# Mutating a nanobody against an actinomycete oxidoreductase

The target was an NAD(P)-dependent oxidoreductase from Actinomycetes, or possibly one domain of it.

Target sequence: MRFTVFGATGPIGRSFLRTTADRGIDTVAFVRDPARLAGAPAGRIVTGDVFDQAGVRAAVTGSDAVLVAFGLKRDRRTPLYSDGTQTIVEAMESAGVRRLLVMSEASYGRHVTGVLNRLIVGAYGLLNAPALAERRRQDDVVARSGLDWTIVRGRVISDLPSRGPIPVRLNPHGRVTDRTAGTDLARFMVDITADVTTFSHNVYP

Starting nanobody, numbered sequentially along the chain: QVQLVESGGALVQPGGSLRLSCAASGFTLSGYMSRWYRQAPGKEREWVAGMSSDGSYTSYEDSVKGRFTISRDDARNTVYLQMNSLKPEDTAVYYCNVRNGRQYWGQGTQVTVSS

Modelled complex:
Amino acid sequence: MRFTVFGATGPIGRSFLRTTADRGIDTVAFVRDPARLAGAPAGRIVTGDVFDQAGVRAAVTGSDAVLVAFGLKRDRRTPLYSDGTQTIVEAMESAGVRRLLVMSEASYGRHVTGVLNRLIVGAYGLLNAPALAERRRQDDVVARSGLDWTIVRGRVISDLPSRGPIPVRLNPHGRVTDRTAGTDLARFMVDITADVTTFSHNVYP
Amino acid sequence: QVQLVESGGALVQPGGSLRLSCAASGFTLSGYMSRWYRQAPGKEREWVAGMSSDGSYTSYEDSVKGRFTISRDDARNTVYLQMNSLKPEDTAVYYCNVRNGRQYWGQGTQVTVSS
Repeated sequence: MRFTVFGATGPIGRSFLRTTADRGIDTVAFVRDPARLAGAPAGRIVTGDVFDQAGVRAAVTGSDAVLVAFGLKRDRRTPLYSDGTQTIVEAMESAGVRRLLVMSEASYGRHVTGVLNRLIVGAYGLLNAPALAERRRQDDVVARSGLDWTIVRGRVISDLPSRGPIPVRLNPHGRVTDRTAGTDLARFMVDITADVTTFSHNVYP
Repeated sequence: QVQLVESGGALVQPGGSLRLSCAASGFTLSGYMSRWYRQAPGKEREWVAGMSSDGSYTSYEDSVKGRFTISRDDARNTVYLQMNSLKPEDTAVYYCNVRNGRQYWGQGTQVTVSS
């Protein structure tokens, strides 16, 4: 079993690589600067720009699944969310690789319930409108694909100690500010990627 | 009618420069990713350069970095590829591609670099 990871240099991407290594799952990490993976266990490193469709296709060819773990940053210049994911989807379709896991968030649209949550997300949206717009475009890119995709809609990721396995939830729950241990989220993502039976297009750890 | 039309392909000496244009009609380029590809005889089409949908980010294949520049003029609804320090290896048909969910291709323009 082999997974290709985009966004591997981020905190979740690194935790995902560590979890796959612990489980003997082979990985291809696609990175722009391989020096930024220092200390992370990866089976193979492919250096490239995510906009290079041929390079991305080479990185995904032969993998059973692809993880897109682009960072959850307040970055108003985030074409990587939508445009980068579009290139990955195109490469996967061309290479016949069908399983896609995308890290996103539960902080907008129909993924938000409750009055307090809506108030918090409203304030967050005013400060982060371009980034949220890119997440929505990324959602649309993934949803229009013919791939076997799941979007993981996480809440606040933190360095808390592990609290054990996260159950699969198909609906928004709790507060958008609730914290998730990064190691638990990484294990959840590995399990969901490896087990295609979690076929909801949206999951809420 | 939706159309992309490339122009500016020519025969040029090594070390020369060309600017390719890709004019869109029937839709607005703003909000589309813009990409240039090329295909040499007997080879697969390869990605050359890309620009993000908002124009804020550009990227290039390694062999053209520092020599080629992608740009967009939203007022003219046109994508450009400025090609400097041309080499015989750059000889190919160059294609414009844009995407925003839907994808459009131009018909291509021939660039020939020879002594």

Binding was never measured, and all structures and outcomes described here are computed predictions.

## 1. M33L and Q103N

Mutating the nanobody with M33L in CDR1 and Q103N in CDR3 gave a lower predicted affinity, so the starting design remained the incumbent. M33 had rested against the target's helical residues D83 and Q86, while Q103 only grazed its E90. The mutant could not be placed reliably. Branched leucine may fit the helix less well than flexible methionine, although either mutation could have been responsible.

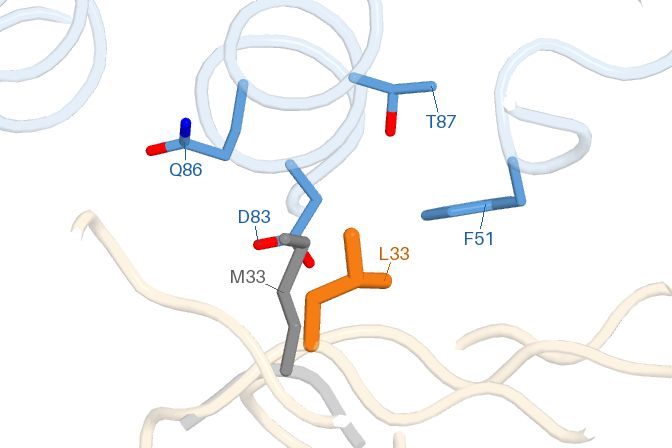
M33L beside target F51, D83, Q86 and T87, with the old side chain gray, the new one orange and target residues blue. These views use one predicted model apiece and draw its polar contacts as dashes; some don't hold up in repeat predictions, and the text doesn't count them.

## 2. S52D and S59T

The CDR2 mutations S52D and S59T were predicted to destabilize the complex greatly and were discarded. S52 had lain against target F51 and P79, and S59 had brushed target D49 and F51. No dependable binding mode remained. A carboxylate at position 52 would lie near the target's D83, making repulsion a plausible cause.

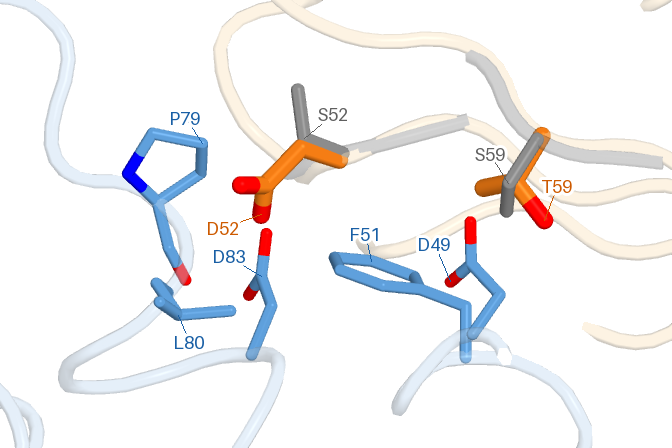
S52D and S59T laid onto the incumbent's pose, with target D49, F51, P79 and D83.

## 3. S53D

With S53D alone, the modelled interface deteriorated sharply, and the incumbent stood. S53 in CDR2 had hydrogen-bonded to target D83 through both backbone and side chain. Aspartate left the nanobody without a well-defined position, probably because it replaced a hydrogen-bond donor with a negative charge facing another acid.

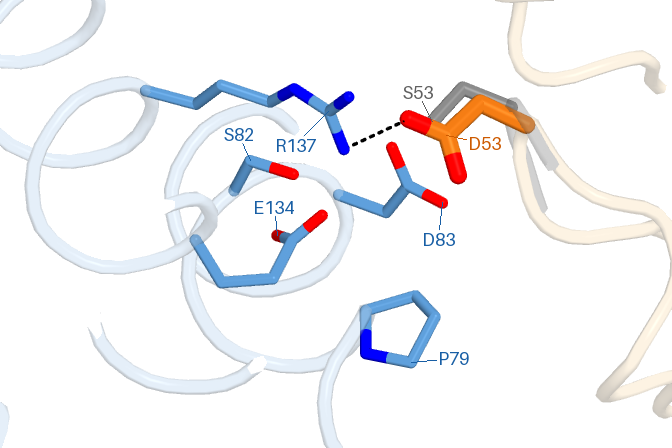
S53D among target P79, S82, D83, E134 and R137.

## 4. N100G

N100G in CDR3 was predicted to boost binding, and this design became the incumbent. The asparagine had made no consistent contact, whereas glycine lightly touched target Q86 and R144. The neighboring R99 stopped packing against target E90. These small changes hardly explain the gain, but removing the side chain may have let the loop settle more comfortably.

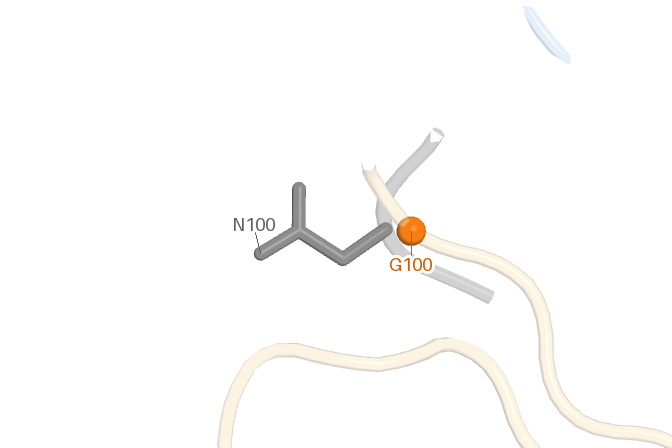
N100G, with no target residue near enough to be drawn.

## 5. S53R and G101A

Predicted affinity was higher after S53R in CDR2 and G101A in CDR3, and both were carried forward. R53 kept the backbone hydrogen bond to target D83 and added a salt bridge and packing with it. It also lay against target R137 despite their like charges, and the binder's S52 gained packing with target P79. Position 101 merely skimmed target R144 before and after. Arginine, long and opposite in charge to D83, therefore seems the likelier contributor, though it was not tested alone.

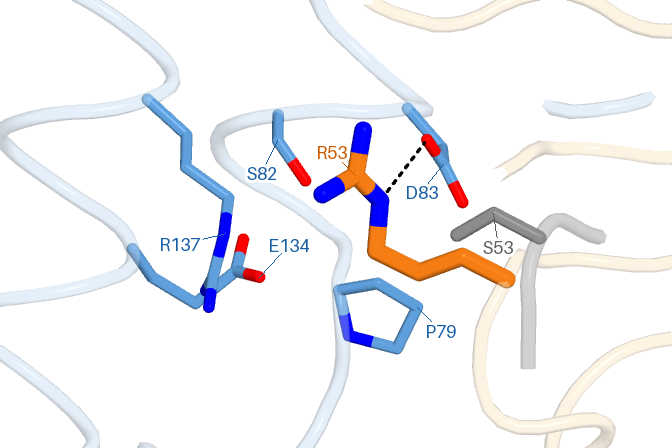
S53R with target P79, S82, D83, E134 and R137.

## 6. R53W and R99N

The combination of R53W in CDR2 and R99N in CDR3 was predicted to diminish binding severely and was dropped. R53 had formed a salt bridge with target D83, and R99 had formed one with target E90 while leaning on Q86. The mutant had no reliable placement. Neither tryptophan nor asparagine is charged, so the design presumably lost much of its attraction to this acidic helix.

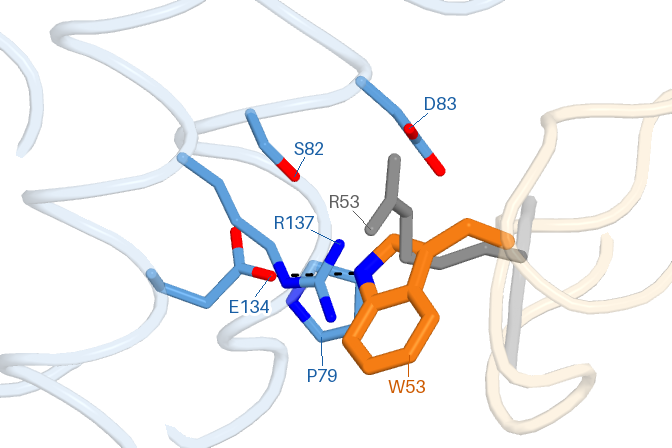
R53W near target P79, D83, E134 and R137.

## 7. S52G and D54S

When S52G and D54S were made in CDR2, the modelled interface deteriorated greatly, and neither was kept. Both original residues had sat against target P79, and without them the nanobody's position became uncertain. The smaller side chains may have covered the proline ring poorly, and glycine may also have loosened the loop.

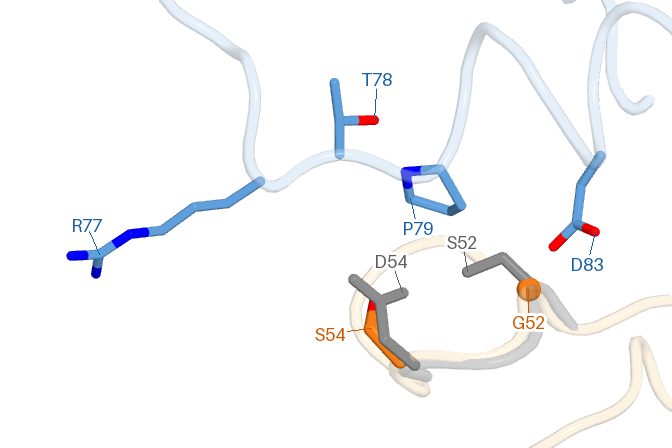
S52G and D54S superposed on the incumbent's pose, with target R77, T78, P79 and D83.

## 8. S52G and G100L

Pairing S52G with G100L in CDR3 lowered predicted affinity, leaving the incumbent unchanged. G52 lost the serine's packing against target P79 and only grazed D83. L100 stayed in faint contact with target R144 but no longer brushed Q86. The binder's R99 gained packing with target E90 and a salt bridge to E93, which apparently did not make up for the other changes.

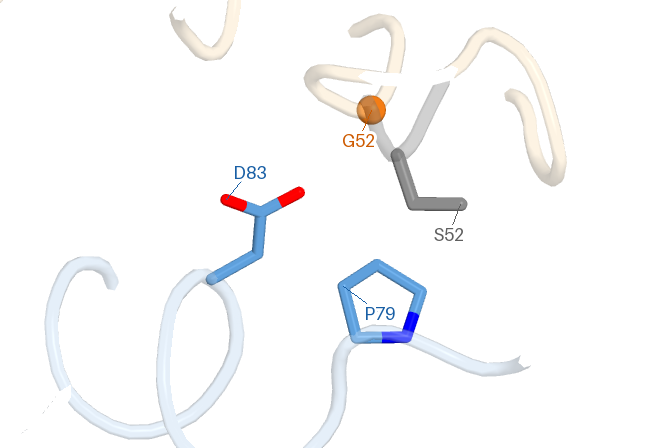
S52G next to target P79 and D83.

## 9. D54V and G55K

Together, D54V and G55K in CDR2 were predicted to stabilize the complex, giving a new incumbent. V54 lay against target P79 as the aspartate had, and its nonpolar side chain may suit that ring better. Position 55 had no persistent contact in either design, although lysine could have helped by making the loop more positive near an acidic surface.

The surroundings also shifted. The binder's S52 gained packing with target D83, and its Y57 gained a hydrogen bond to target D75. In this model R53 made its salt bridge with target E134 instead of D83, the G100 backbone hydrogen-bonded to target R144, and R99 no longer paired with target E90.

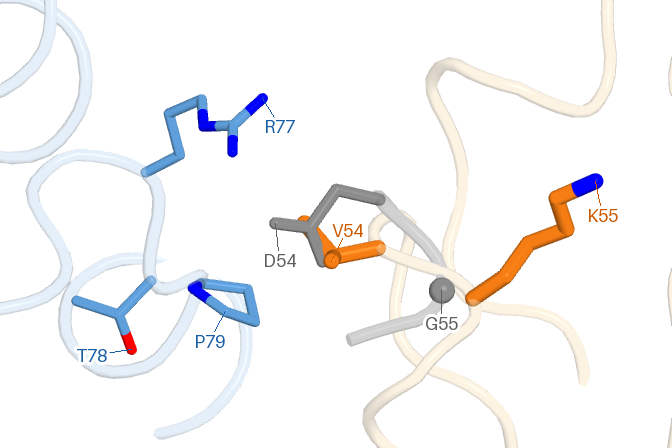
D54V and G55K alongside target R77, T78 and P79.

## 10. R35I and S52P

A design carrying R35I in CDR1 and S52P in CDR2 had far lower predicted affinity and was set aside. R35 had formed a salt bridge with target E90, while S52 had nestled against target P79 and D83, hydrogen-bonding to the latter. No convincing complex emerged. Neither replacement can supply those polar interactions, and proline may also have distorted the loop.

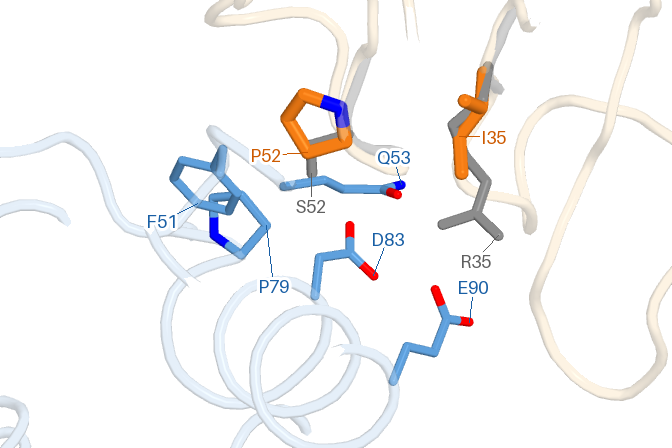
S52P and R35I overlaid on the incumbent's pose, with target F51, Q53, P79, D83 and E90.

## 11. R35K and R99K

R35K in CDR1 and R99K in CDR3 were predicted to destabilize the complex markedly, so both arginines stayed. R35 had paired with target E90, and R99 had rested on target Q86, close to the like-charged R144. The mutant could not be positioned with confidence even though both charges were preserved. This suggests that arginine's reach or its flat guanidinium group mattered at one site or both.

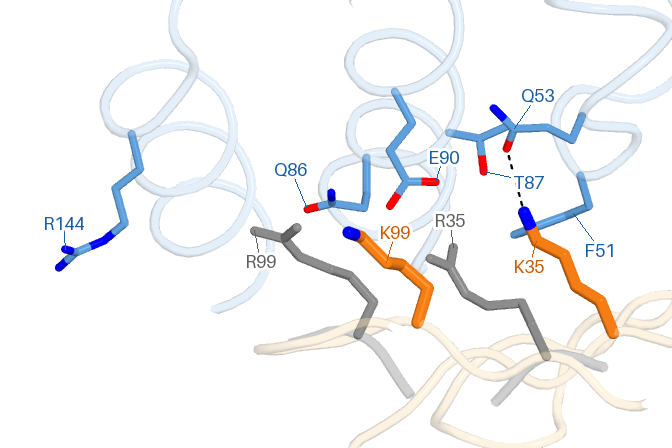
R99K and R35K with target Q53, Q86, T87, E90 and R144.

## 12. R53M and G100P

Predicted affinity was much lower with R53M in CDR2 and G100P in CDR3, and the incumbent held. R53 had formed a salt bridge with target E134, and the G100 backbone had hydrogen-bonded to target R144. The mutant's binding mode was unresolved. Methionine offers length without charge, and proline restricts the backbone, so either interaction could have been the costly loss.

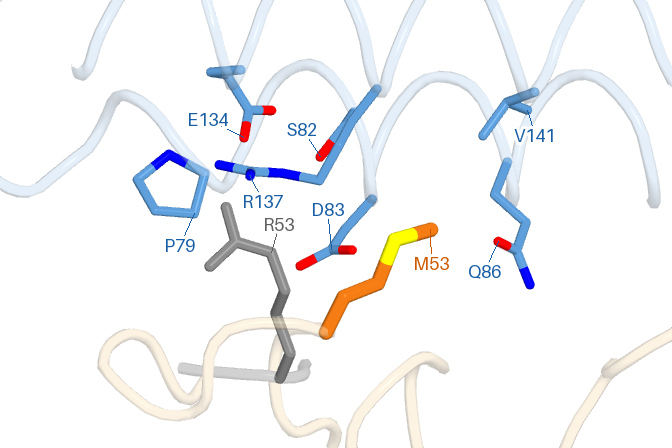
R53M amid target D83, Q86, E134, R137 and V141.

## 13. R35K and Y57H

The modelled interface deteriorated steeply with R35K in CDR1 and Y57H in CDR2, and the pair was rejected. K35 retained the salt bridge to target E90 and added a hydrogen bond to target Q53. H57 still touched target F51 but lost the tyrosine's packing against T78 and P79 and its hydrogen bond to D75. The binder's S52 also lost its packing with target P79 and D83, and R99 was no longer near target R144. Histidine was probably too short to span the tyrosine's site, though a cost from lysine cannot be excluded.

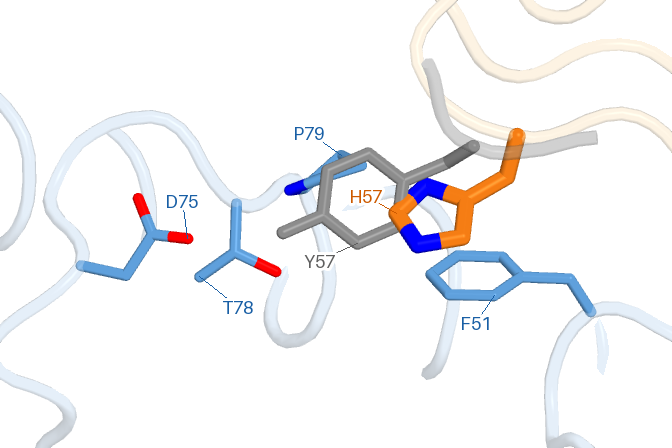
Y57H facing target F51, D75, T78 and P79.

## 14. R53V and R99E

R53V in CDR2 with R99E in CDR3 was predicted to diminish binding greatly and went no further. R53 had reached target E134 and R137, and R99 had lain along target Q86. The mutant found no trustworthy placement. Glutamate might have complemented the target's R144, but it would also sit near the acidic E90, and valine lacks both the charge and the reach of arginine.

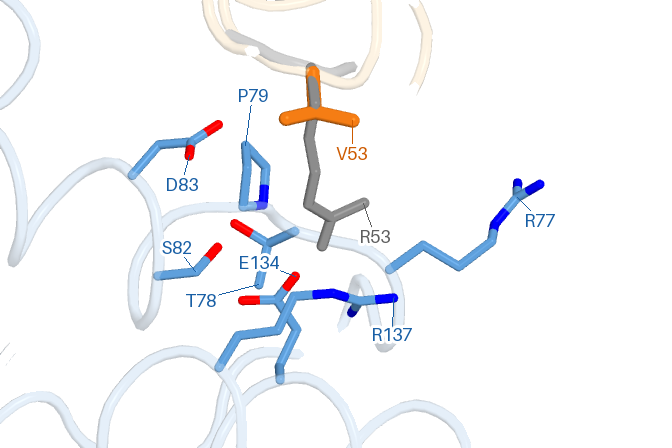
R53V laid onto the incumbent's pose, with target P79, D83, E134 and R137.

## 15. Y57S and G100W

Introducing Y57S in CDR2 and G100W in CDR3 left predicted affinity far below that of the incumbent, which was retained. Y57 had spanned target F51, D75, T78 and P79, and G100 had approached target R144 through its backbone. The mutant complex was too uncertain to assign contacts. Serine could hardly fill the space left by an aromatic ring, and tryptophan may have crowded the CDR3 contact.

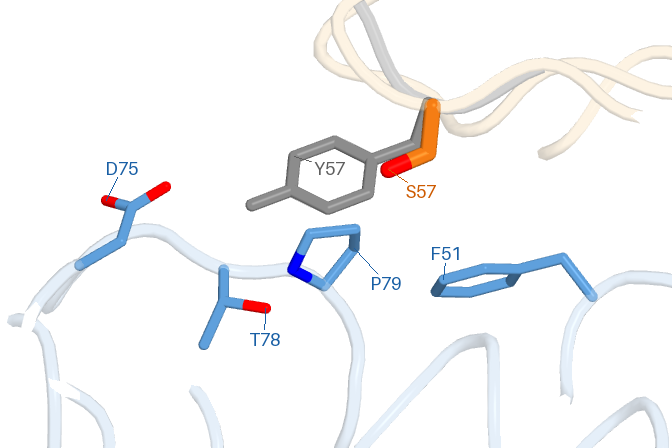
Y57S superposed on the incumbent's pose, with target F51, D75, T78 and P79.

## 16. S52G and R53F

The adjacent CDR2 mutations S52G and R53F were predicted to destabilize the complex severely and were not adopted. The nanobody took up a different pose. G52 left target P79 and D83 and only skimmed Q86 and E90. F53 gave up target D83, E134 and R137 to lie against target Q53, T87 and E90, with a backbone hydrogen bond to E90. Removing both polar side chains probably released CDR2 from its site, and the new contacts seem to have been a poor substitute.

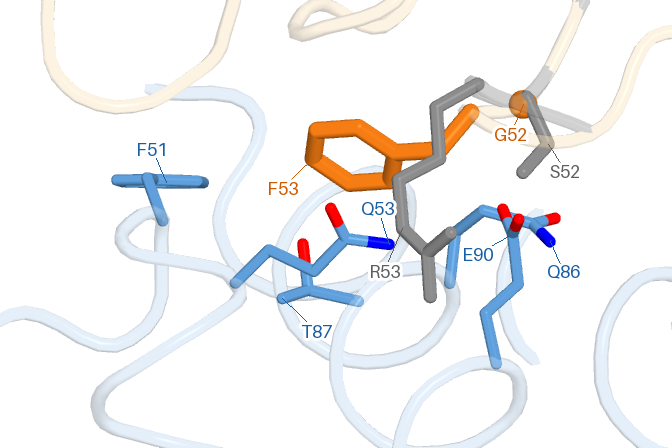
R53F and S52G, with the incumbent laid onto the new pose beside target F51, Q53, Q86, T87 and E90.

## The resulting design and its lessons

The best design was the one from section 9, carrying S53R, D54V, G55K, N100G and G101A. Its predicted affinity was far higher than that of the starting nanobody, and its interface was modelled with confidence.

Final sequence: QVQLVESGGALVQPGGSLRLSCAASGFTLSGYMSRWYRQAPGKEREWVAGMSRVKSYTSYEDSVKGRFTISRDDARNTVYLQMNSLKPEDTAVYYCNVRGARQYWGQGTQVTVSS

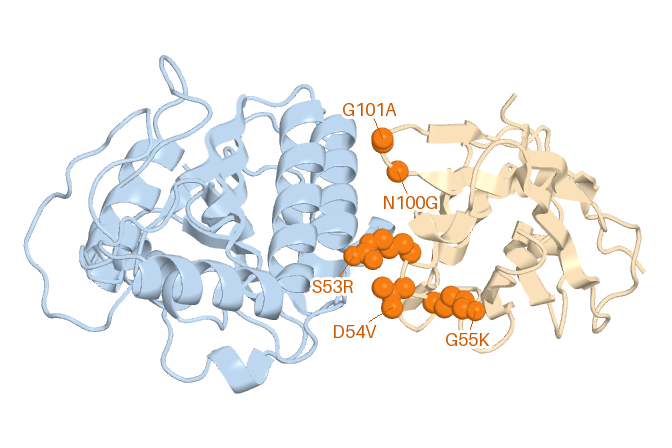
The whole final complex, with the target pale blue, the binder pale orange and side chains that differ from the start as orange spheres.

The predictions favored a CDR2 fitted closely around the target's P79 and D83. This meant a small hydrogen-bonding serine at binder position 52, an arginine at 53 able to reach target D83 or E134, and a tyrosine at 57 linking target F51 to the loop around D75. Valine at 54, against the proline, was favored together with lysine at 55.

Outside CDR2, the preferred binder had methionine at 33 against target D83 and Q86, arginine at 35 paired with target E90, and arginine at 99 along target Q86. Glycine was favored at 100, where the backbone met target R144. Framework residues Y37 and W47 also contacted the target around its Q53, but were never varied.

The predictions argued against an acid at binder position 53, and probably at 52 and 99. They also disfavored designs that replaced S52 with glycine or proline, shortened Y57, put a bulky or rigid residue at 100, or exchanged the interface arginines for neutral residues or, at 35 and 99, even for lysine. Only S53D and N100G were tested singly, so the other preferences remain inferences from paired mutations.